# Mutating a minibinder against a DUF4143 domain-containing protein

Target sequence, from a DUF4143 domain-containing protein of Methanomicrobia: MDTGLRNVVSFKFSEDIGRAIENLVFIELKRRSSQTEIYYWKNRGEVDFVIKNGMKVEELIQVCYSINEETEKREVRALVAALDEFGLVEGLIITDDIEREEEIGGRRIVFMPLWKWLLEAP

Starting binder, 73 residues: QPHRNLLPLSRSEQLDVVRRWARENIDPTARLEQAKFTPEKYVEGLVFDKNGIFLAFVVLDLRRGRFHSLQLQ

Here is the predicted structure of the unmutated complex.
Amino acid sequence: MDTGLRNVVSFKFSEDIGRAIENLVFIELKRRSSQTEIYYWKNRGEVDFVIKNGMKVEELIQVCYSINEETEKREVRALVAALDEFGLVEGLIITDDIEREEEIGGRRIVFMPLWKWLLEAP
Amino acid sequence: QPHRNLLPLSRSEQLDVVRRWARENIDPTARLEQAKFTPEKYVEGLVFDKNGIFLAFVVLDLRRGRFHSLQLQ
């Protein structure tokens, strides 16, 4: 009984939360700027948000709320590939609670907790 | 109302502030999950309704007594 009930709650929570957090980030991105366009990038990887202002791609954002070692590697590789594609030097990964910066292939990858990203609105 | 410093409250009391705010501002059946206290003196959490439907991400600034949230519309 406890295992069954807890598994249902945990399973439901895990399945829905990542997508829900992405939707929250999208809503906030639209609130922050009315003139930017927001795109999804899919090639040999996926990046959740490509922020374009006019003809210029200005920012790449991954949302990795439930991050682990394997997921992190995949998300970082995709972000670096997109940074190379668009000629950018810095990308953002929004996380649950990881805050750090890494340099990979001359690219700066910033990990920022969702709460901090929310409070740093322009 | 002026911003209110909530640091003197216990952690349990600080969580109750978040729960009351969520019930008043998000959903009367709101439940707070995965609450965390940051070193920077914020409380963050996930808000669900009684049926387990995710509603919002909330942050309480303990120094100012001020809430910030992202809500699914």

The site on the target is mostly helical and hydrophobic. One part is formed by Phe13, Ile17, Ala20, Ile21 and Leu24, another by Leu114, Trp115, Leu118 and Leu119, and a loop adds the acidic Asp96, Asp97 and Glu99. The binder meets this surface with its β-strands and adjoining loops. All structures and binding outcomes described here are computed predictions, not experimental measurements. Each candidate adds a mutation to the incumbent, the best design so far, and is judged against it.

Candidate 1. Relative to the starting binder, P39K strengthens the predicted association with the target. The binder's Pro39, in a loop, has no lasting contact, whereas Lys39 lies against the target's Trp115. The neighboring binder residue, Glu40, leaves Trp115 and is no longer close to the like-charged Glu99 of the target. The gain may come from the new packing, reduced repulsion or a loop freed from proline's constraint. P39K is carried forward.

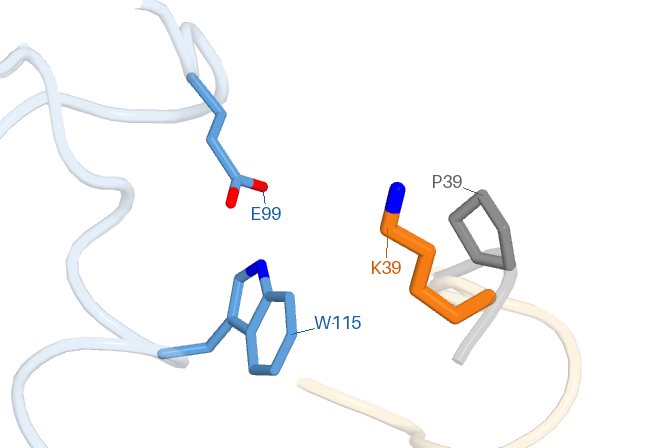
P39K with target residues Glu99 and Trp115, showing the old side chain in gray, the new one in orange and the target's residues in blue. Throughout, dashed lines are the polar contacts of just the one model drawn; the discussion ignores those that don't recur across predictions.

Candidate 2. With L70M, the modelled complex seems just as tightly bound. Leu70, on the binder's fifth strand, rests against the target's Leu24, Glu28 and Leu118. Methionine keeps these contacts and also reaches Leu114. One flexible, nonpolar side chain apparently stands in for another, with no clear benefit from the extra reach. The incumbent keeps Leu70.

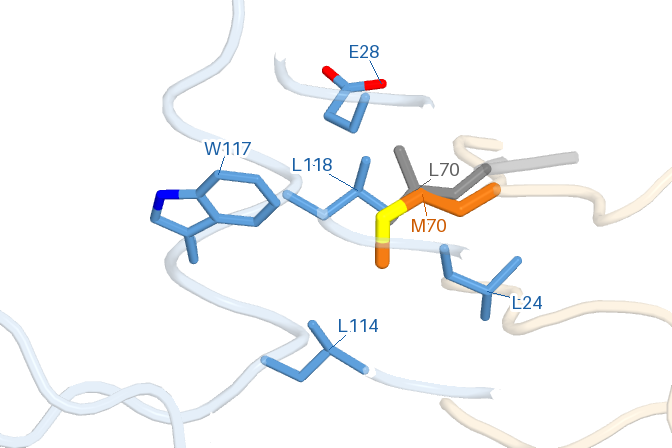
L70M with target residues Leu24, Glu28, Leu114, Trp117 and Leu118.

Candidate 3. The S69R variant reduces predicted binding relative to the incumbent. Ser69, also on the binder's fifth strand, only grazes the target's Leu118, and arginine does the same despite its length and charge. The contacts do not explain the loss, and the mutation is dropped.

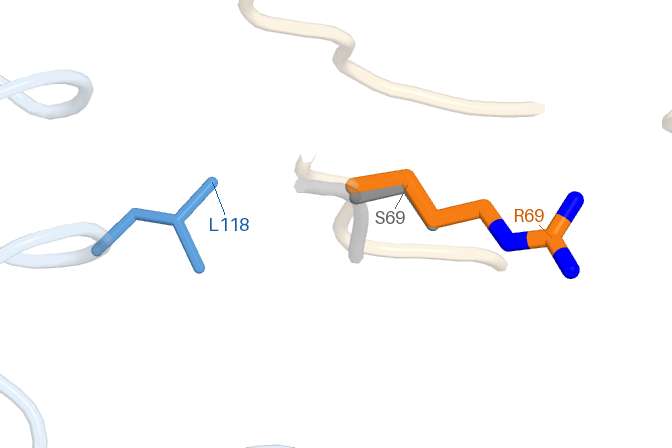
S69R with target residue Leu118.

Candidate 4. Under L70H, predicted affinity for the target goes down sharply. The binder's His70 still meets the target's Leu118 but gives up Leu24 and Glu28. Elsewhere, the binder's His68 loses Leu118, and its Glu40 replaces Lys39 against the target's Trp115, again approaching Glu99. Since methionine is tolerated here, the likely cause is that a rigid, polar imidazole ring fits poorly among the target's leucines. Leu70 stays.

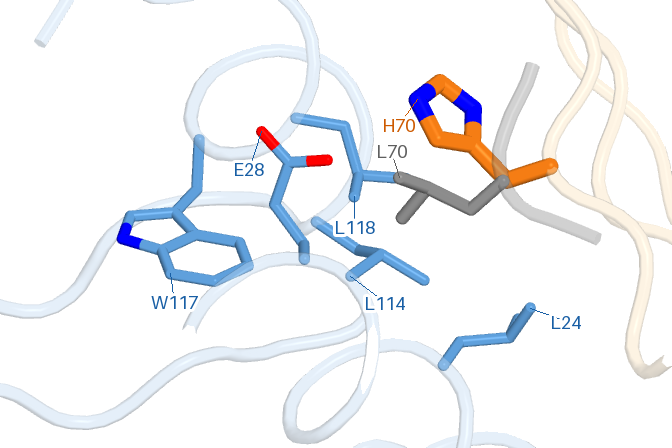
L70H with target residues Leu24, Glu28, Leu114, Trp117 and Leu118.

Candidate 5. Relative to the incumbent, F57I greatly weakens the computed association. Phe57, on the binder's fourth strand, sets its ring against the target's Leu114, Trp115 and Leu118. With isoleucine, the binder cannot be placed reliably on the target, so no new contacts can be described. Hydrophobicity alone appears insufficient: a shorter, β-branched side chain probably cannot fill the space the flat ring occupies. Phe57 is retained.

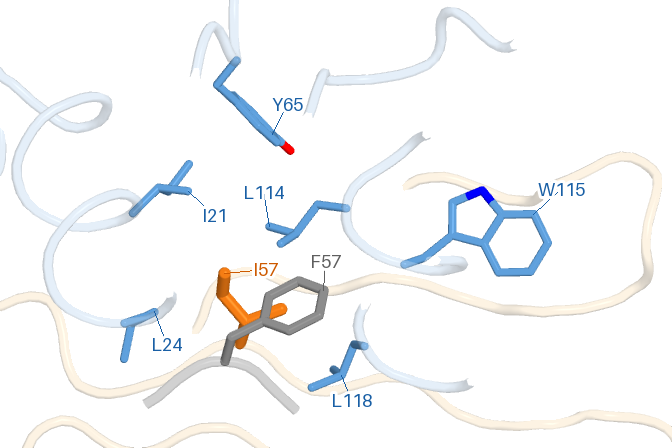
F57I with target residues Ile21, Leu24, Tyr65, Leu114, Trp115 and Leu118.

Candidate 6. With Q34R, the modelled complex seems more tightly bound. Gln34, in a binder loop, brushes the target's Phe13, while Arg34 makes no persistent contact in this model. Direct contacts therefore do not account for the gain. Added positive charge could suit a site with an acidic loop, but that is conjecture. The incumbent becomes Q34R/P39K.

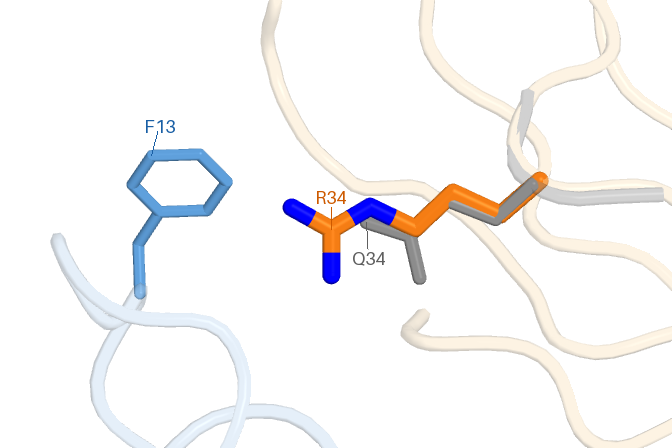
Q34R with target residue Phe13.

Candidate 7. The F57E variant reduces predicted binding severely. The packing of the binder's Phe57 against the target's Leu114, Trp115 and Leu118 disappears, and the binder adopts a different placement, in which Glu57 forms a salt bridge with the target's Lys52. Burying a carboxylate among nonpolar groups is costly, and the new ion pair does not appear to compensate. Together with F57I, this suggests that the interface depends on the aromatic ring. The mutation is discarded.

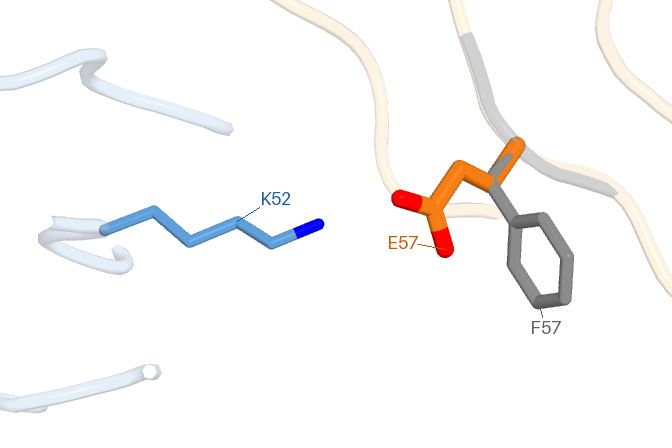
F57E with target residue Lys52, the old binder superimposed on the new pose.

Candidate 8. Under Y42F, predicted affinity holds steady. On the binder's third strand, tyrosine and phenylalanine both lie against the target's Trp115 and Leu119, which suggests that the hydroxyl contributes little. The binder's Glu40 again takes over from Lys39 at Trp115 and nears the target's Glu99, so this exchange need not bring a net penalty. The incumbent keeps Tyr42.

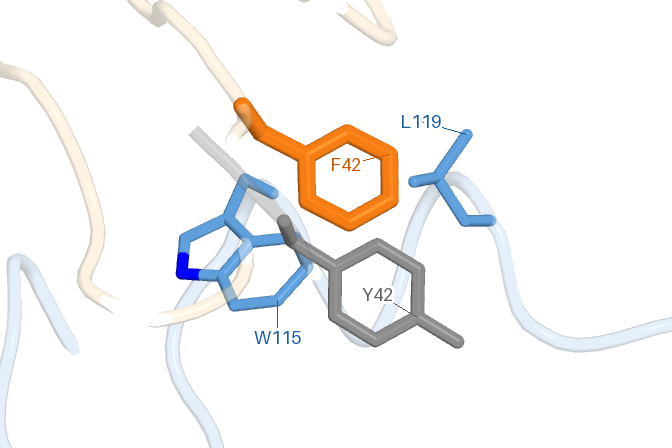
Y42F with target residues Trp115 and Leu119.

Candidate 9. Relative to the incumbent, S69G weakens the predicted association. Glycine, like serine and arginine at this binder position, makes only glancing contact with the target's Leu118, so the contacts again offer no explanation. Glycine often destabilizes β-strands, but that would not account for the loss with arginine. Ser69 remains, preferred to both for reasons that are unclear.

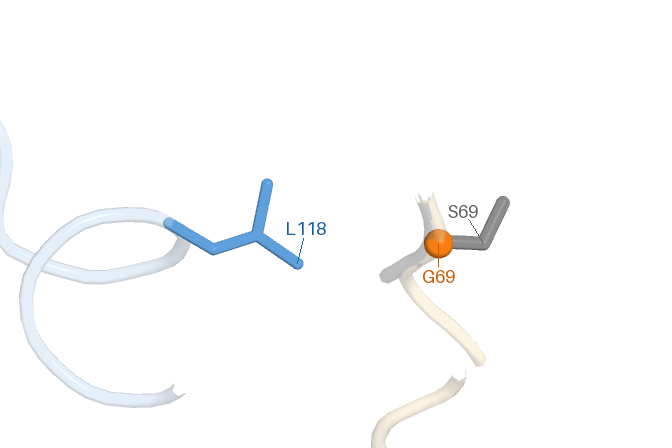
S69G with target residue Leu118.

Candidate 10. With L72W, the modelled complex seems about as tightly bound as before. In the incumbent, Leu72 of the binder's C-terminal loop touches the target's Asn23 and Leu24. Tryptophan keeps both and extends to Ala20 and Ile27. The wider footprint brings no clear advantage, perhaps because a residue so near the chain end is too mobile to exploit it. Leu72 is kept.

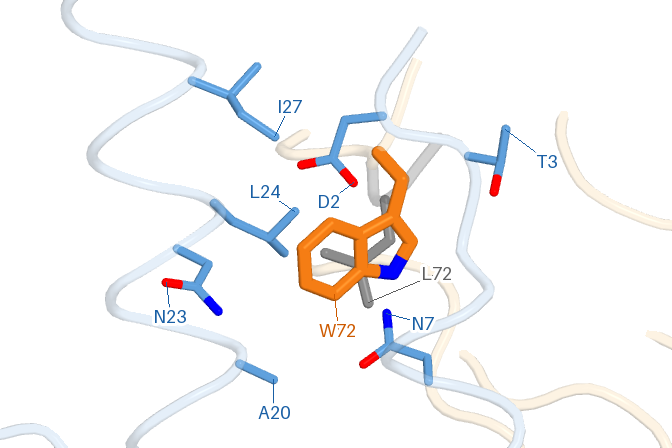
L72W with target residues including Ala20, Asn23, Leu24 and Ile27, the old binder superimposed on the new pose.

Candidate 11. The effect of H68W is to reduce predicted binding. His68, on the binder's fifth strand, sits against the target's Leu118 and Leu119, and tryptophan has the same partners. The larger ring might be awkward to accommodate, although the contacts themselves reveal no cause. The incumbent retains His68.

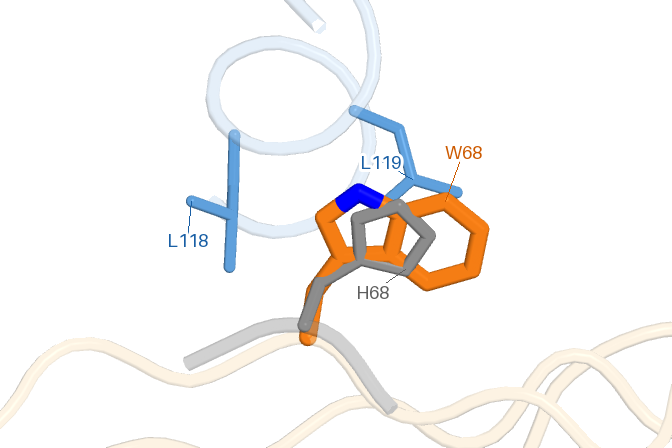
H68W with target residues Leu118 and Leu119.

Candidate 12. Under I53M, computed affinity stays about level. Ile53, in a binder loop, leans on the target's Phe13, whereas methionine finds no consistent partner. That this contact can go without evident cost suggests that it is peripheral. The incumbent is unchanged.

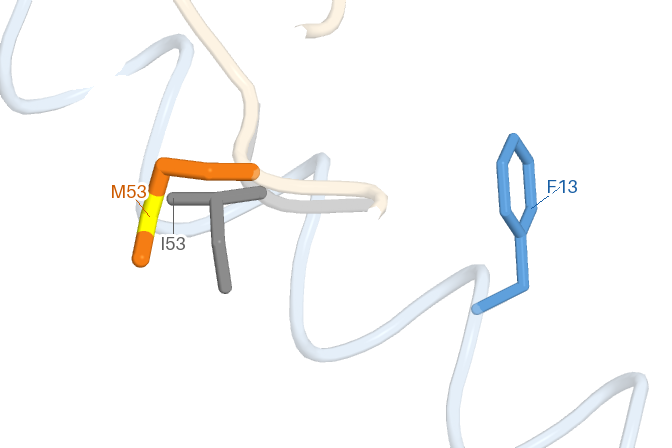
I53M with target residue Phe13.

Candidate 13. Relative to the incumbent, L70A weakens the predicted association. The binder's Leu70 now spans the target's Leu24, Glu28, Leu114 and Leu118, but alanine reaches only Leu24. The loss is smaller than with histidine, so underfilling this space seems less costly than putting a polar ring in it. Together with the neutral result for methionine, this points to a need for a sizable nonpolar side chain. Leu70 is retained.

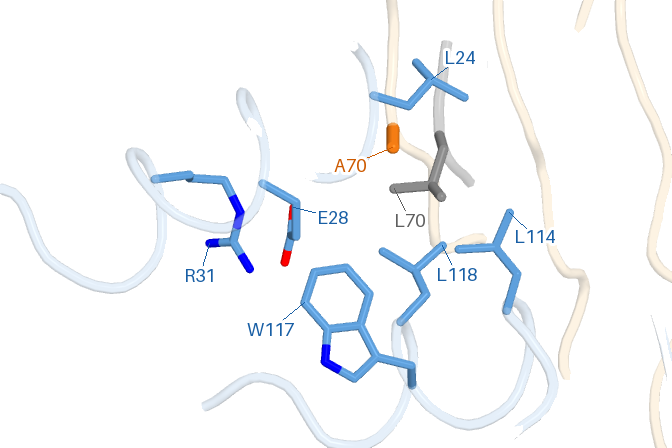
L70A with target residues Leu24, Glu28, Arg31, Leu114, Trp117 and Leu118.

Candidate 14. With L55Q, the modelled complex seems about as tightly bound as the incumbent's. Position 55 shares the binder's fourth strand with Phe57, but neither leucine nor glutamine engages the target in a sustained way. A polar side chain is presumably tolerated because it lies outside the interface. Leu55 stays.

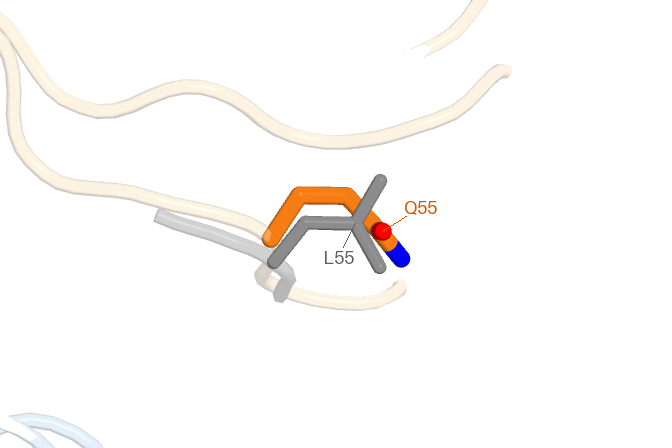
L55Q, with no target residue near enough to be drawn.

Candidate 15. The K36L variant greatly reduces predicted binding. Lys36, on the binder's second strand, forms a salt bridge with the target's Asp96, while leucine has no lasting partner. The binder's Leu72 also loses the target's Asn23. The binder's Glu44 is no longer near the like-charged Asp96, but any relief appears too small to offset these losses. The ion pair probably anchors this side of the binder to the acidic loop, and Lys36 is kept.

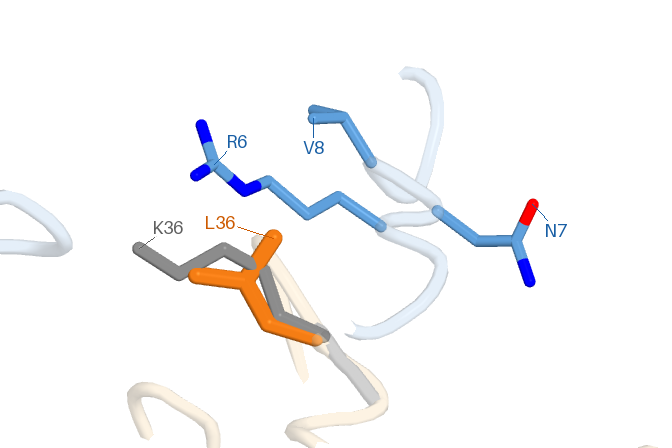
K36L with target residues Arg6, Asn7 and Val8, the old binder superimposed on the new pose.

Candidate 16. Under E44Y, predicted affinity for the target goes up. Glu44, on the binder's third strand, lies against the target's Trp115 but holds a negative charge close to Asp96. Tyrosine keeps the Trp115 contact and hydrogen-bonds to both the side chain and the backbone of Asp96. The binder's Lys36 also gains a salt bridge with the target's Asp97, while Glu40 replaces Lys39 at Trp115 and approaches the target's Glu99. The gain plausibly comes from exchanging repulsion at Asp96 for favorable polar contacts. The incumbent becomes Q34R/P39K/E44Y.

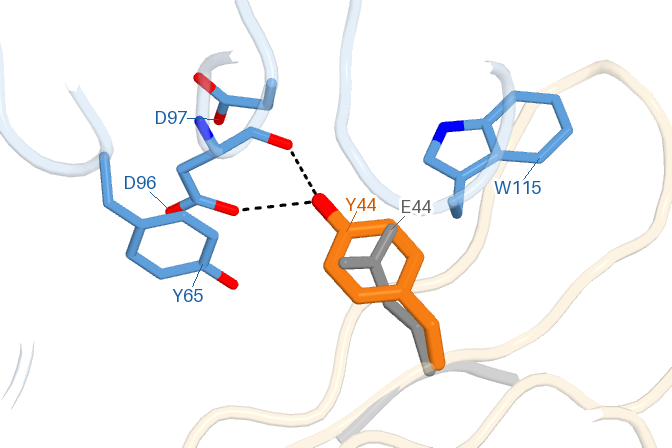
E44Y with target residues Tyr65, Asp96, Asp97 and Trp115.

Candidate 17. Relative to the incumbent, Y44R does not appreciably alter the computed association. The binder's Arg44 still lies against the target's Trp115 and hydrogen-bonds to the backbone of Asp96, and a salt bridge replaces the hydrogen bond to that residue's side chain. Elsewhere, the binder's Arg34 loses a contact that it makes with the target's Phe13 in the incumbent. Tyrosine and arginine seem to do the same job, each pairing a surface for Trp115 with a hydrogen-bond donor for Asp96. The incumbent keeps Tyr44.

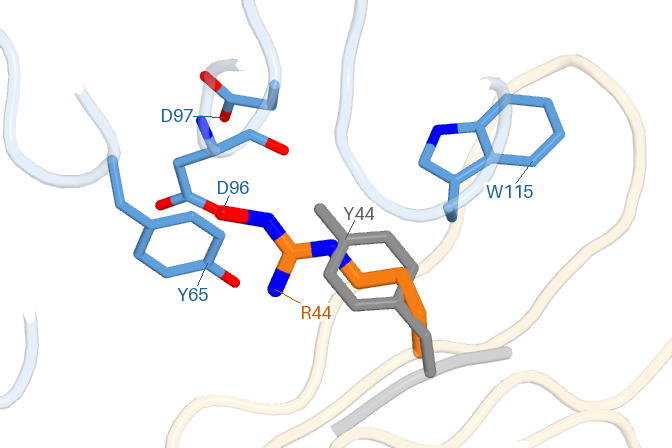
Y44R with target residues Tyr65, Asp96, Asp97 and Trp115.

The best design overall is Q34R/P39K/E44Y. It is predicted to bind far better than the starting binder, and its interface is modelled with confidence.

Final binder: QPHRNLLPLSRSEQLDVVRRWARENIDPTARLERAKFTKEKYVYGLVFDKNGIFLAFVVLDLRRGRFHSLQLQ

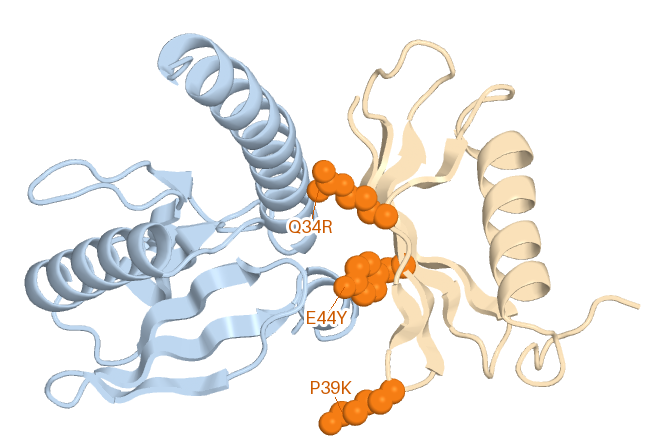
The whole final complex, with the target in pale blue, the binder in pale orange and the side chains that differ from the start as orange spheres.

Against this target, the predictions favor a binder that covers the hydrophobic helices while complementing the acidic loop. For the helices, they favor an aromatic ring at binder position 57, facing the target's Leu114, Trp115 and Leu118, and leucine or methionine at position 70, facing Leu24 and Leu118. Either tyrosine or phenylalanine serves at position 42, beside the target's Trp115 and Leu119. The binder's Thr38, Phe48, Phe54 and Val59 add further packing, although no candidate tests them. For the loop, the predictions favor lysine at position 36, paired with the target's Asp96 and Asp97, and a large hydrogen-bond donor, tyrosine or arginine, at position 44. The binder's Arg34 and Lys39 are also favored, though their contacts vary between models and the reasons are uncertain.

The largest predicted penalties come from isoleucine or glutamate at binder position 57, a polar ring at 70 and the replacement of Lys36 with leucine. The predictions also disfavor an acid at 44, alanine at 70, tryptophan at 68, and arginine or glycine at 69. The mutations tried at 53, 55 and 72 make little difference, and touching more target residues does not by itself improve predicted binding.